Student: What are we starting from?

Tutor: A nanobody set against the bacterial L-amino acid N-acyltransferase MnaT. Structures and effects on binding all come from computation, not experiment.

Student: These are the sequences, with numbering sequential along each chain rather than by an antibody scheme.

Target: MSIRFARKADCAAIAEIYNHAVLYTAAIWNDQTVDADNRIAWFEARTLAGYPVLVSEENGVVTGYASFGDWRSFDGFRHTVEHSVYVHPDHQGKGLGRKLLSRLIDEARDCGKHVMVAGIESQNQASLHLHQSLGFVVTAQMPQVGTKFGRWLDLTFMQLQLDERTEPDAIG

Starting binder: QVQLQESGGGLVQAGGSLRLSCAASGNDFSIDIMGWYRQAPGKEREFVAGIDGPRKNYADSVKGRFTISRDNAKNTVYLQMNSLKPEDTAVYYCAASLRYEFRLYWGQGTQVTVSS

Predicted complex (target, then binder):
């Protein structure tokens, strides 16, 4: 098992993992599946922005992926990212989510980011515990802000401080 | 809706320099992220450089040789290519994104040919 930067060729496998989360879990609050070309476009946009896409791989098979992007669009949020981490359903329970997220945190620090945000469906205890174990703290709980599978979904936000800066960098 | 027009390509000898430009146009929009991809014959399109406000990022193969910059008043991105190598021969595509979009807008491409 290894963790590496994604390549364009990984995007079909990324689409499979994404689509499983769309169809069968409360991790993605959208009902639309995507094809490989959609994930290639997403991968190219992440790359242009300077944000990494990581994959975990075992015996030539992509087993999970992780990435981060801007948390919000206005320039004042430029030091804050929001991440996503997904593990292929057949490879869960092997600590891959922790390994992907740990490496992603290192990449966010290398990009000079101050805060990483995770938005987690509030009944996902495994994800909540994983994030807590890596130093994330709960900072908001937003009941019934989403819906999927005919029910209301609560959103828990967690944050990790990535550096100890007391003042942001100067623009310019 | 976003239209990108590249210019500045051409033939240059190894060790030489070229400057590519890409002007963006379209209706009421703010382009947040711009940059360059390239595609050599028989190869997949690959990332070259991107710019998002003050942040710049580069492919490892061009770091130290290429510099991206942007003139926001002209809505134009530039790629200064120094110390060119035959391996840099490709069609160079301008790319642009609005923040939160999961796709890029692409230019038509400009040919760069580096001869030995």
């Amino acid at each position: 098992m290894s963790i590496r930067f994604a390549r364009k060729a990984d995007c079909a496998a990324i689409a499979e993992i994404y689509n499983h989360a769309v169809l069968y879990t409360a991790a993605i609050w959208n009902d639309q599946t995507v094809d490989a070309d959609n994930r290639i476009a997403w991968f190219e946009a992440r790359t242009l922005a300077g944000y990494p896409v990581l994959v975990s791989e075992e015996n030539g098979v992509v087993t999970g992926y992780a990435s981060f992007g801007d948390w919000r669009s206005f320039d004042g949020f430029r030091h804050t990212v929001e991440h996503s981490v997904y593990v292929h359903p057949d490879h869960q329970g092997k600590g891959l989510g922790r390994k992907l997220l740990s490496r992603l945190i290192d990449e966010a620090r290398d990009c000079g980011k101050h805060v990483m945000v995770a938005g987690i469906e509030s009944q996902n205890q495994a994800s909540l515990h994983l994030h807590q174990s890596l130093g994330f703290v709960v900072t908001a709980q937003m009941p019934q802000v989403g819906t999927k599978f005919g029910r209301w979904l609560d959103l828990t936000f967690m944050q990790l401080q990535l550096d100890e800066r007391t003042e942001p960098d100067a623009i310019g | 809706q976003v239209q990108l027009q590249e210019s500045g390509g051409g033939l240059v000898q190894a060790g030489g320099s070229l400057r590519l430009s890409c002007a963006a146009s379209g209706n009421d929009f703010s382009i947040d992220i711009m940059g360059w991809y390239r595609q050599a014959p028989g190869k997949e399109r690959e990332f070259v450089a991107g710019i998002d406000g003050p942040r710049k990022n580069y492919a490892d193969s061009v770091k130290g040789r290429f510099t991206i910059s942007r003139d926001n008043a002209k809505n134009t991105v530039y790629l200064q290519m120094n110390s060119l190598k035959p391996e840099d021969t490709a069609v160079y595509y301008c790319a642009a994104s609005l923040r939160y979009e999961f796709r890029l807008y692409w230019g038509q491409g400009t040919q760069v040919t580096v001869s030995s």

How does the binder sit?

Tutor: Its Ile33, Phe47 and Leu104 gather around Leu48 on a target helix. Binder Tyr37 and Arg45 hold target Glu44, while CDR3 reaches target Trp42 and the stretch from Asp70 to Ser73.

Student: The first round combines M34W, Y100W, F102L and R103I. What happens?

Tutor: Binder Tyr100 hydrogen-bonds to the target backbone from Trp71 to Ser73, and Phe102 rests on target Trp42. Met34 and Arg103 only graze the helix. Computed binding goes down sharply. Trp100 keeps only target Ser73, and Leu102 loses a backbone hydrogen bond to Trp42. Both losses may matter, but the four mutations cannot be separated.

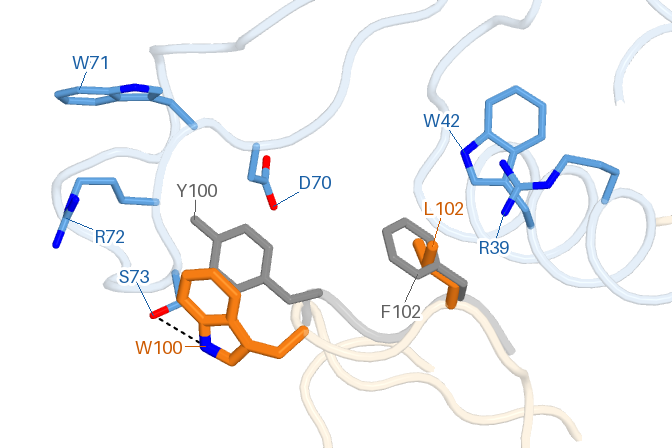
Y100W and F102L near target Trp42 and Trp71 to Ser73, with old side chains gray, new ones orange and target residues blue. Here and below, any dashes link polar atoms that lie close in one sampled model; the text counts only contacts that most of the models share.

Student: What about L104I?

Tutor: Leu104, in CDR3, lies against target Glu44, Ala45 and Leu48. Predicted binding is essentially unchanged. Isoleucine shifts toward target Ala41 while binder Ala95 picks up Leu48, perhaps compensating. The starting design stays.

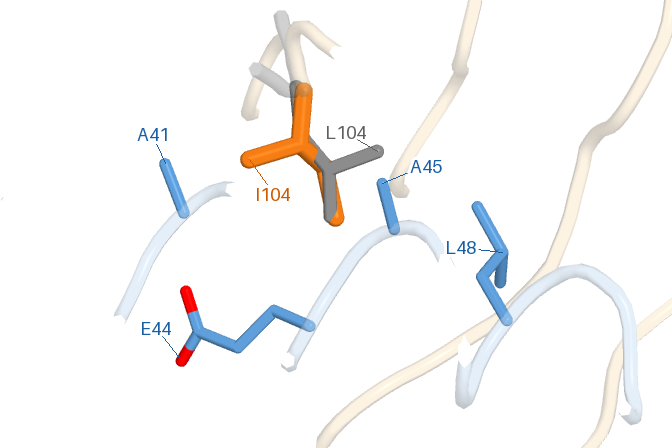
L104I beside target Ala41, Glu44, Ala45 and Leu48.

Student: And G35I, in CDR1?

Tutor: Gly35 just brushes target Leu48. The mutation is expected to reduce affinity greatly, and no reliable binding arrangement emerges. Glycine has no side chain, so it probably leaves room that Leu48 needs.

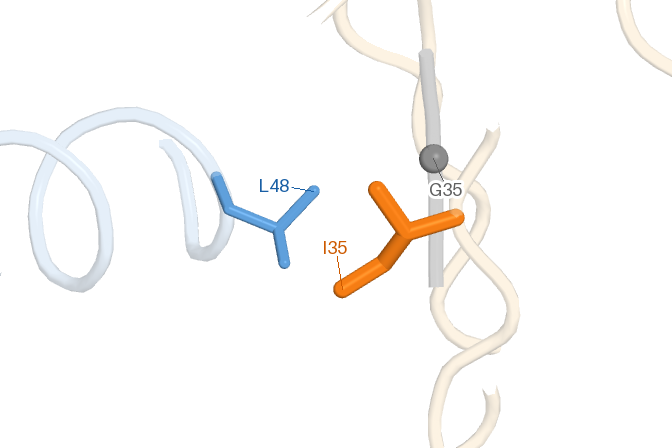
G35I beside target Leu48.

Student: What does I51S do in CDR2?

Tutor: Ile51 also has only glancing contact with target Leu48. Computed binding holds about level. Serine is equally marginal, suggesting this side chain contributes little to the interface. It is not kept.

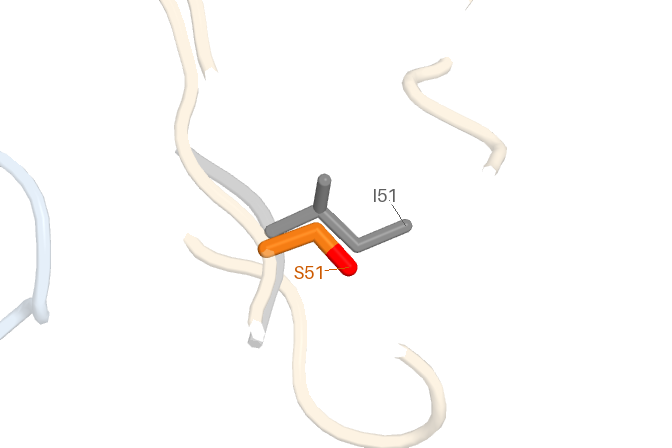
I51S, with no target residue close enough to draw.

Student: How do N57T, Y100G, F102T and L104I fare together?

Tutor: Asn57, in CDR2, hydrogen-bonds to the backbone of target Leu48, and the other three make the CDR3 contacts already described. Predicted binding barely moves, so the set is left behind. That hydrogen bond and nearly all of position 100's contacts vanish. However, binder Tyr37 and Ala95 gain target Leu48, and Arg99 forms a salt bridge with target Asp75, which may offset the losses.

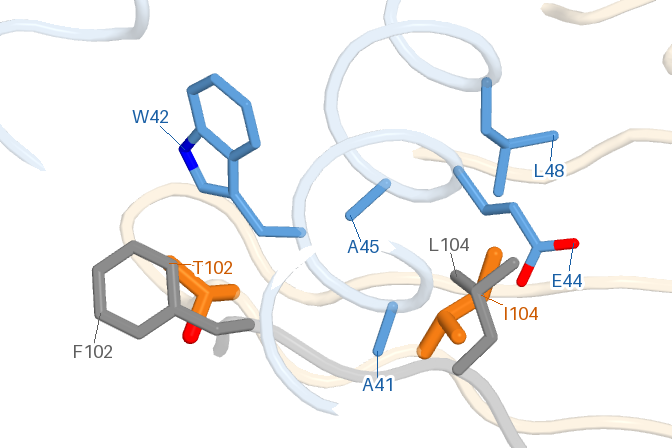
L104I and F102T near target Trp42, Glu44, Ala45 and Leu48.

Student: What about Y100F with L104T?

Tutor: Tyr100 binds the target loop, and Leu104 covers the helix. The pair is predicted to weaken binding markedly. Phe100 makes none of tyrosine's hydrogen bonds, and Thr104 trades its packing for a hydrogen bond to the backbone of target Ala41. Since glycine at 100 is tolerated in another combination, the lost helix packing is a plausible culprit.

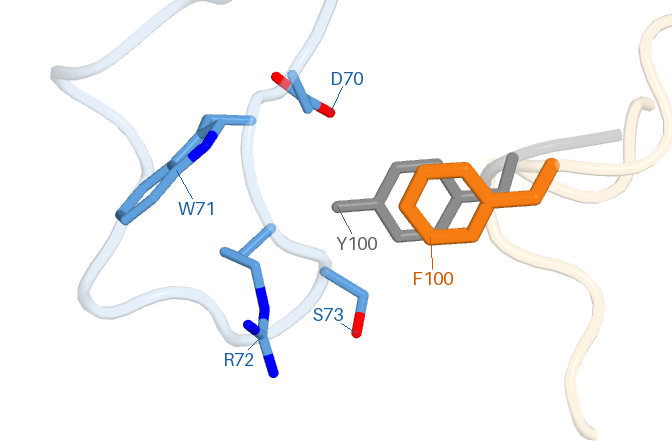
Y100F beside target Asp70, Trp71, Arg72 and Ser73.

Student: Next come I33K, G35M, R55K and Y100F.

Tutor: Ile33 touches target Leu48 and Ala49, Gly35 borders Leu48, and Tyr100 holds the loop. Arg55, in CDR2, hydrogen-bonds to target Ala49 and Tyr51. Predicted binding is greatly reduced, with no dependable placement of the binder. Filling position 35 again could be enough, though the other mutations may contribute.

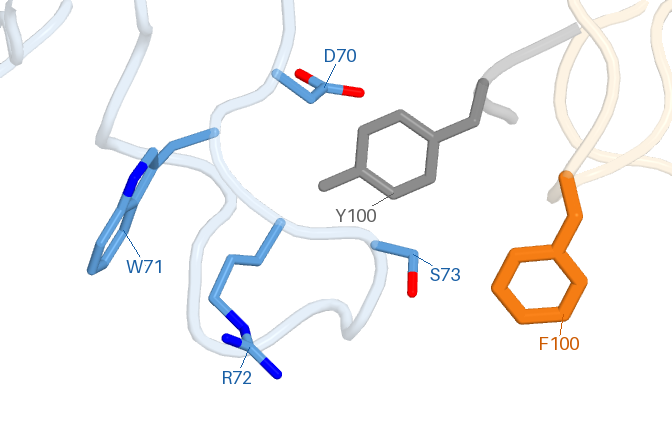
Y100F, overlaid on the earlier design's pose, near target Asp70 to Ser73.

Student: And I33Y, G50W, A96S and L104V?

Tutor: All four sites surround target Leu48: Ile33 and Leu104 press on it, while Gly50 and Ala96 skim it. Computed binding drops steeply, and the binding geometry is uncertain. Two new aromatic rings may overcrowd the space around that leucine.

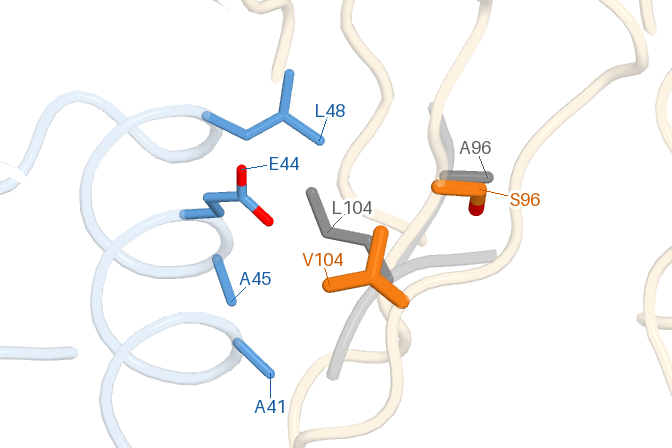
L104V and A96S, overlaid on the earlier design's pose, near target Glu44, Ala45 and Leu48.

Student: What happens with N57L and R103T?

Tutor: Asn57 contacts target Leu48 and Gly50, while Arg103 grazes target Ala41 and Ala45. These mutations are expected to reduce affinity substantially. Leu57 loses the hydrogen bond, and binder Arg55 lets go of target Ala49 and Tyr51, although Thr103 gains Ala41. Thr57 also lacks that bond in a tolerated combination, so wider loosening of CDR2 seems the likelier reason.

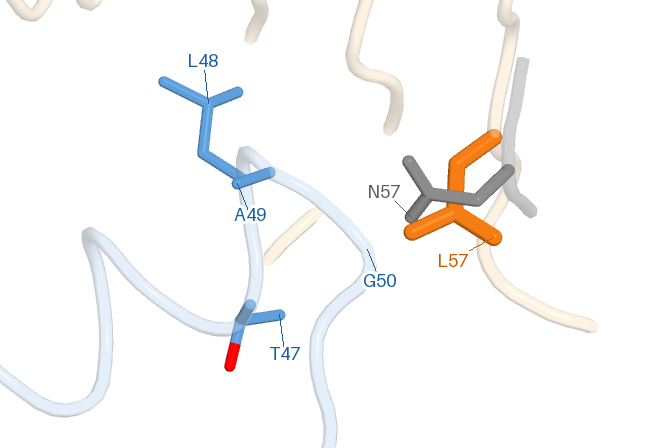
N57L beside target Thr47, Leu48, Ala49 and Gly50.

Student: How about L104Y alone?

Tutor: Leu104 fits against target Glu44, Ala45 and Leu48. The swap is predicted to weaken binding severely. No trustworthy complex emerges, probably because tyrosine is too bulky for a space that accommodates leucine or isoleucine.

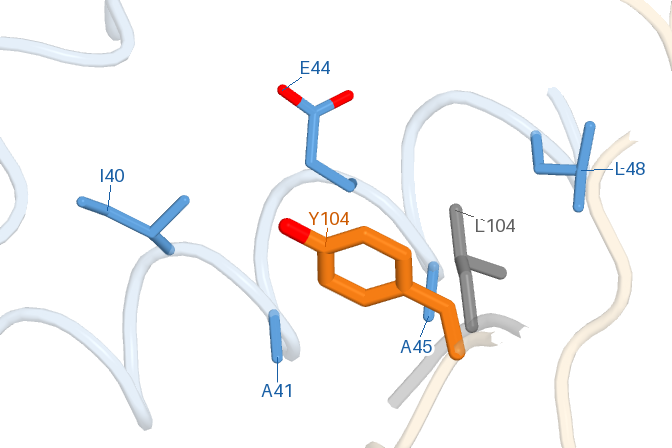
L104Y beside target Ala41, Glu44, Ala45 and Leu48.

Student: And G50M with Y100F?

Tutor: Binder Gly50 lies at the edge of target Leu48, and Tyr100 hydrogen-bonds to the loop. Computed binding falls a long way, leaving the binder's position unresolved. Like tryptophan, methionine at 50 may crowd Leu48, but neither is tested alone.

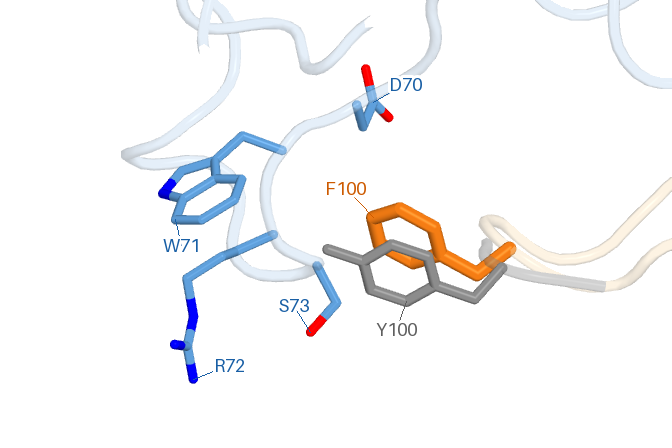
Y100F near target Asp70 to Ser73.

Student: What do R55F and R99Y do?

Tutor: Arg55 hydrogen-bonds to target Ala49 and Tyr51, and Arg99 forms a salt bridge with target Asp70. Predicted binding is much reduced, with no convincing fit. Neutral rings cannot reproduce arginine's charge or flexible hydrogen bonding, which may explain it.

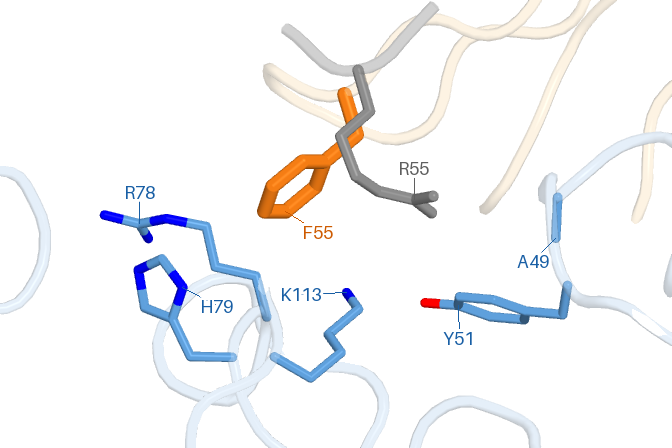
R55F near target Ala49, Tyr51, Arg78 and Lys113.

Student: What about F102D?

Tutor: Phe102 leans on target Trp42, and their backbones share a hydrogen bond. This mutation is expected to enhance affinity, and it becomes the best design so far. Aspartate keeps both interactions, although binder Tyr100 loses some loop contacts. The contacts alone do not explain the gain, but nearby target Arg39 and Arg46 may favor a negative charge.

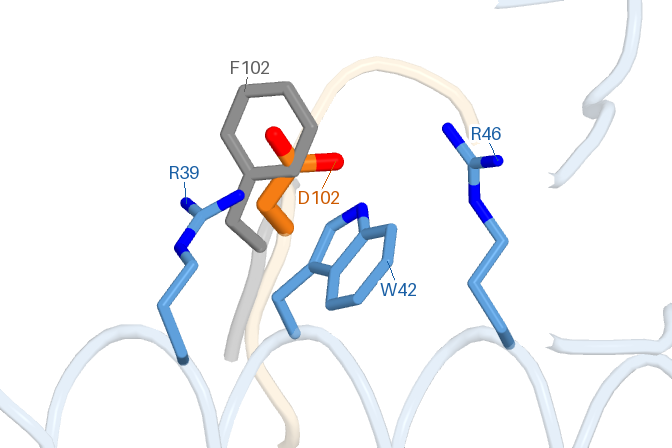
F102D near target Arg39, Trp42 and Arg46.

Student: With Asp102 in place, how does L104I do?

Tutor: Leu104 still meets target Glu44, Ala45 and Leu48. This time computed binding goes down, so leucine stays. Isoleucine touches the same three residues, leaving no obvious cause. A mutation that is neutral in one design can be costly in another.

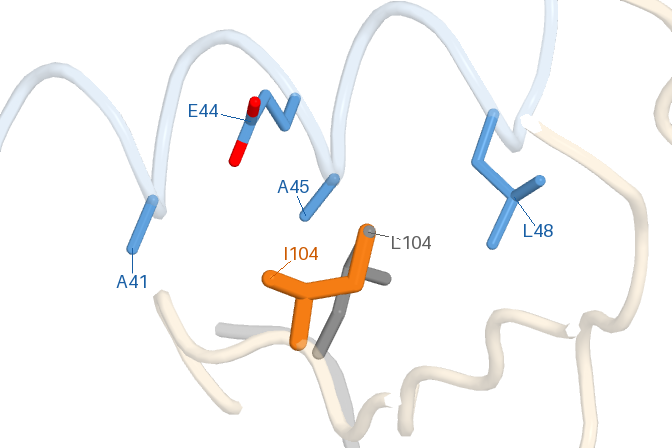
L104I beside target Ala41, Glu44, Ala45 and Leu48.

Student: And I33S, D52K, P54G and L98K?

Tutor: Ile33 touches target Leu48 and Ala49, and Asp52, in CDR2, sits near the like-charged target Asp70. Pro54 and Leu98 make no lasting contact. Predicted binding is improved, and all four carry forward. Lys52 lies against target Ala49 and Tyr51 and takes over the Asp70 salt bridge from binder Arg99, while Ser33 retains Leu48. Turning repulsion into attraction probably helps, though no variant isolates it.

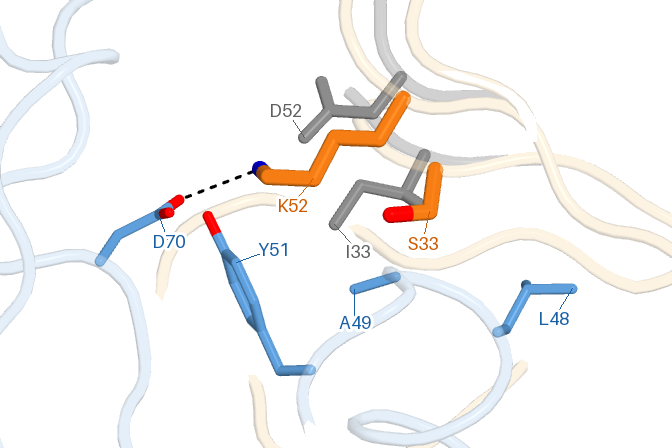
D52K and I33S near target Leu48, Ala49, Tyr51 and Asp70.

Student: What about adding D32A and G53D?

Tutor: In the best design so far, Asp32 of CDR1 is close to target Asp70, and Gly53 of CDR2 has no regular partner. The pair is predicted to strengthen binding and is kept. Ala32 removes a like-charge encounter, and Asp53 rests against the positive target Arg78. Binder Arg55 also leaves target Lys113 and hydrogen-bonds to the backbone of target Cys111. Better charge matching is a likely reason, with credit unresolved between the two mutations.

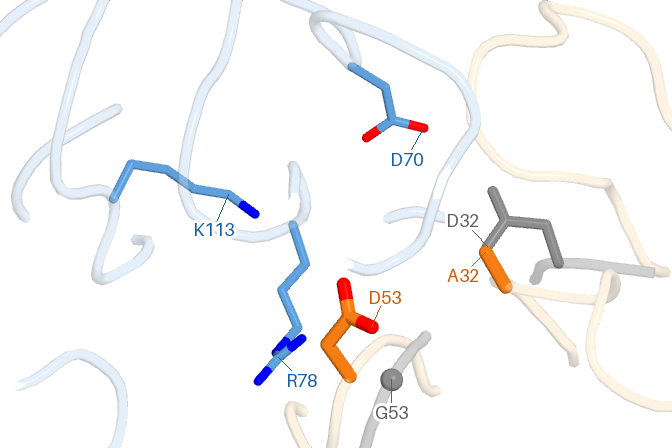
G53D and D32A near target Asp70, Arg78 and Lys113.

Student: Which design is best overall?

Tutor: That one, carrying D32A, I33S, D52K, G53D, P54G, L98K and F102D. Its predicted binding is greatly improved over the start, and its interface is modelled with confidence.

Final binder: QVQLQESGGGLVQAGGSLRLSCAASGNDFSIASMGWYRQAPGKEREFVAGIKDGRKNYADSVKGRFTISRDNAKNTVYLQMNSLKPEDTAVYYCAASKRYEDRLYWGQGTQVTVSS

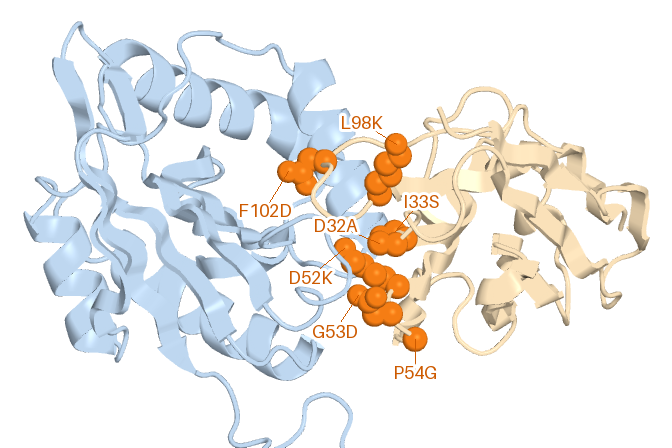
The whole final complex, with the target pale blue, the binder pale orange and side chains that differ from the start as orange spheres.

Student: So what does this target want from a binder?

Tutor: The predictions favor a snug, uncrowded seat for target Leu48. That means Tyr37, Phe47 and Leu104 on the binder, with glycine at 35 and probably at 50. Binder Tyr37 and Arg45 also secure target Glu44.

Around that core, they favor complementary charges. In the final model, binder Lys52 pairs with target Asp70, Arg99 with target Asp75, and Asp102 with target Arg46, while Asp53 lies against target Arg78. Binder Arg55 offers a hydrogen bond, and Tyr100 covers the target loop, though it is not always essential.

They argue against bulk at binder positions 35, 50 and 104, acidic side chains facing target Asp70, and replacing both Arg55 and Arg99 with aromatic rings.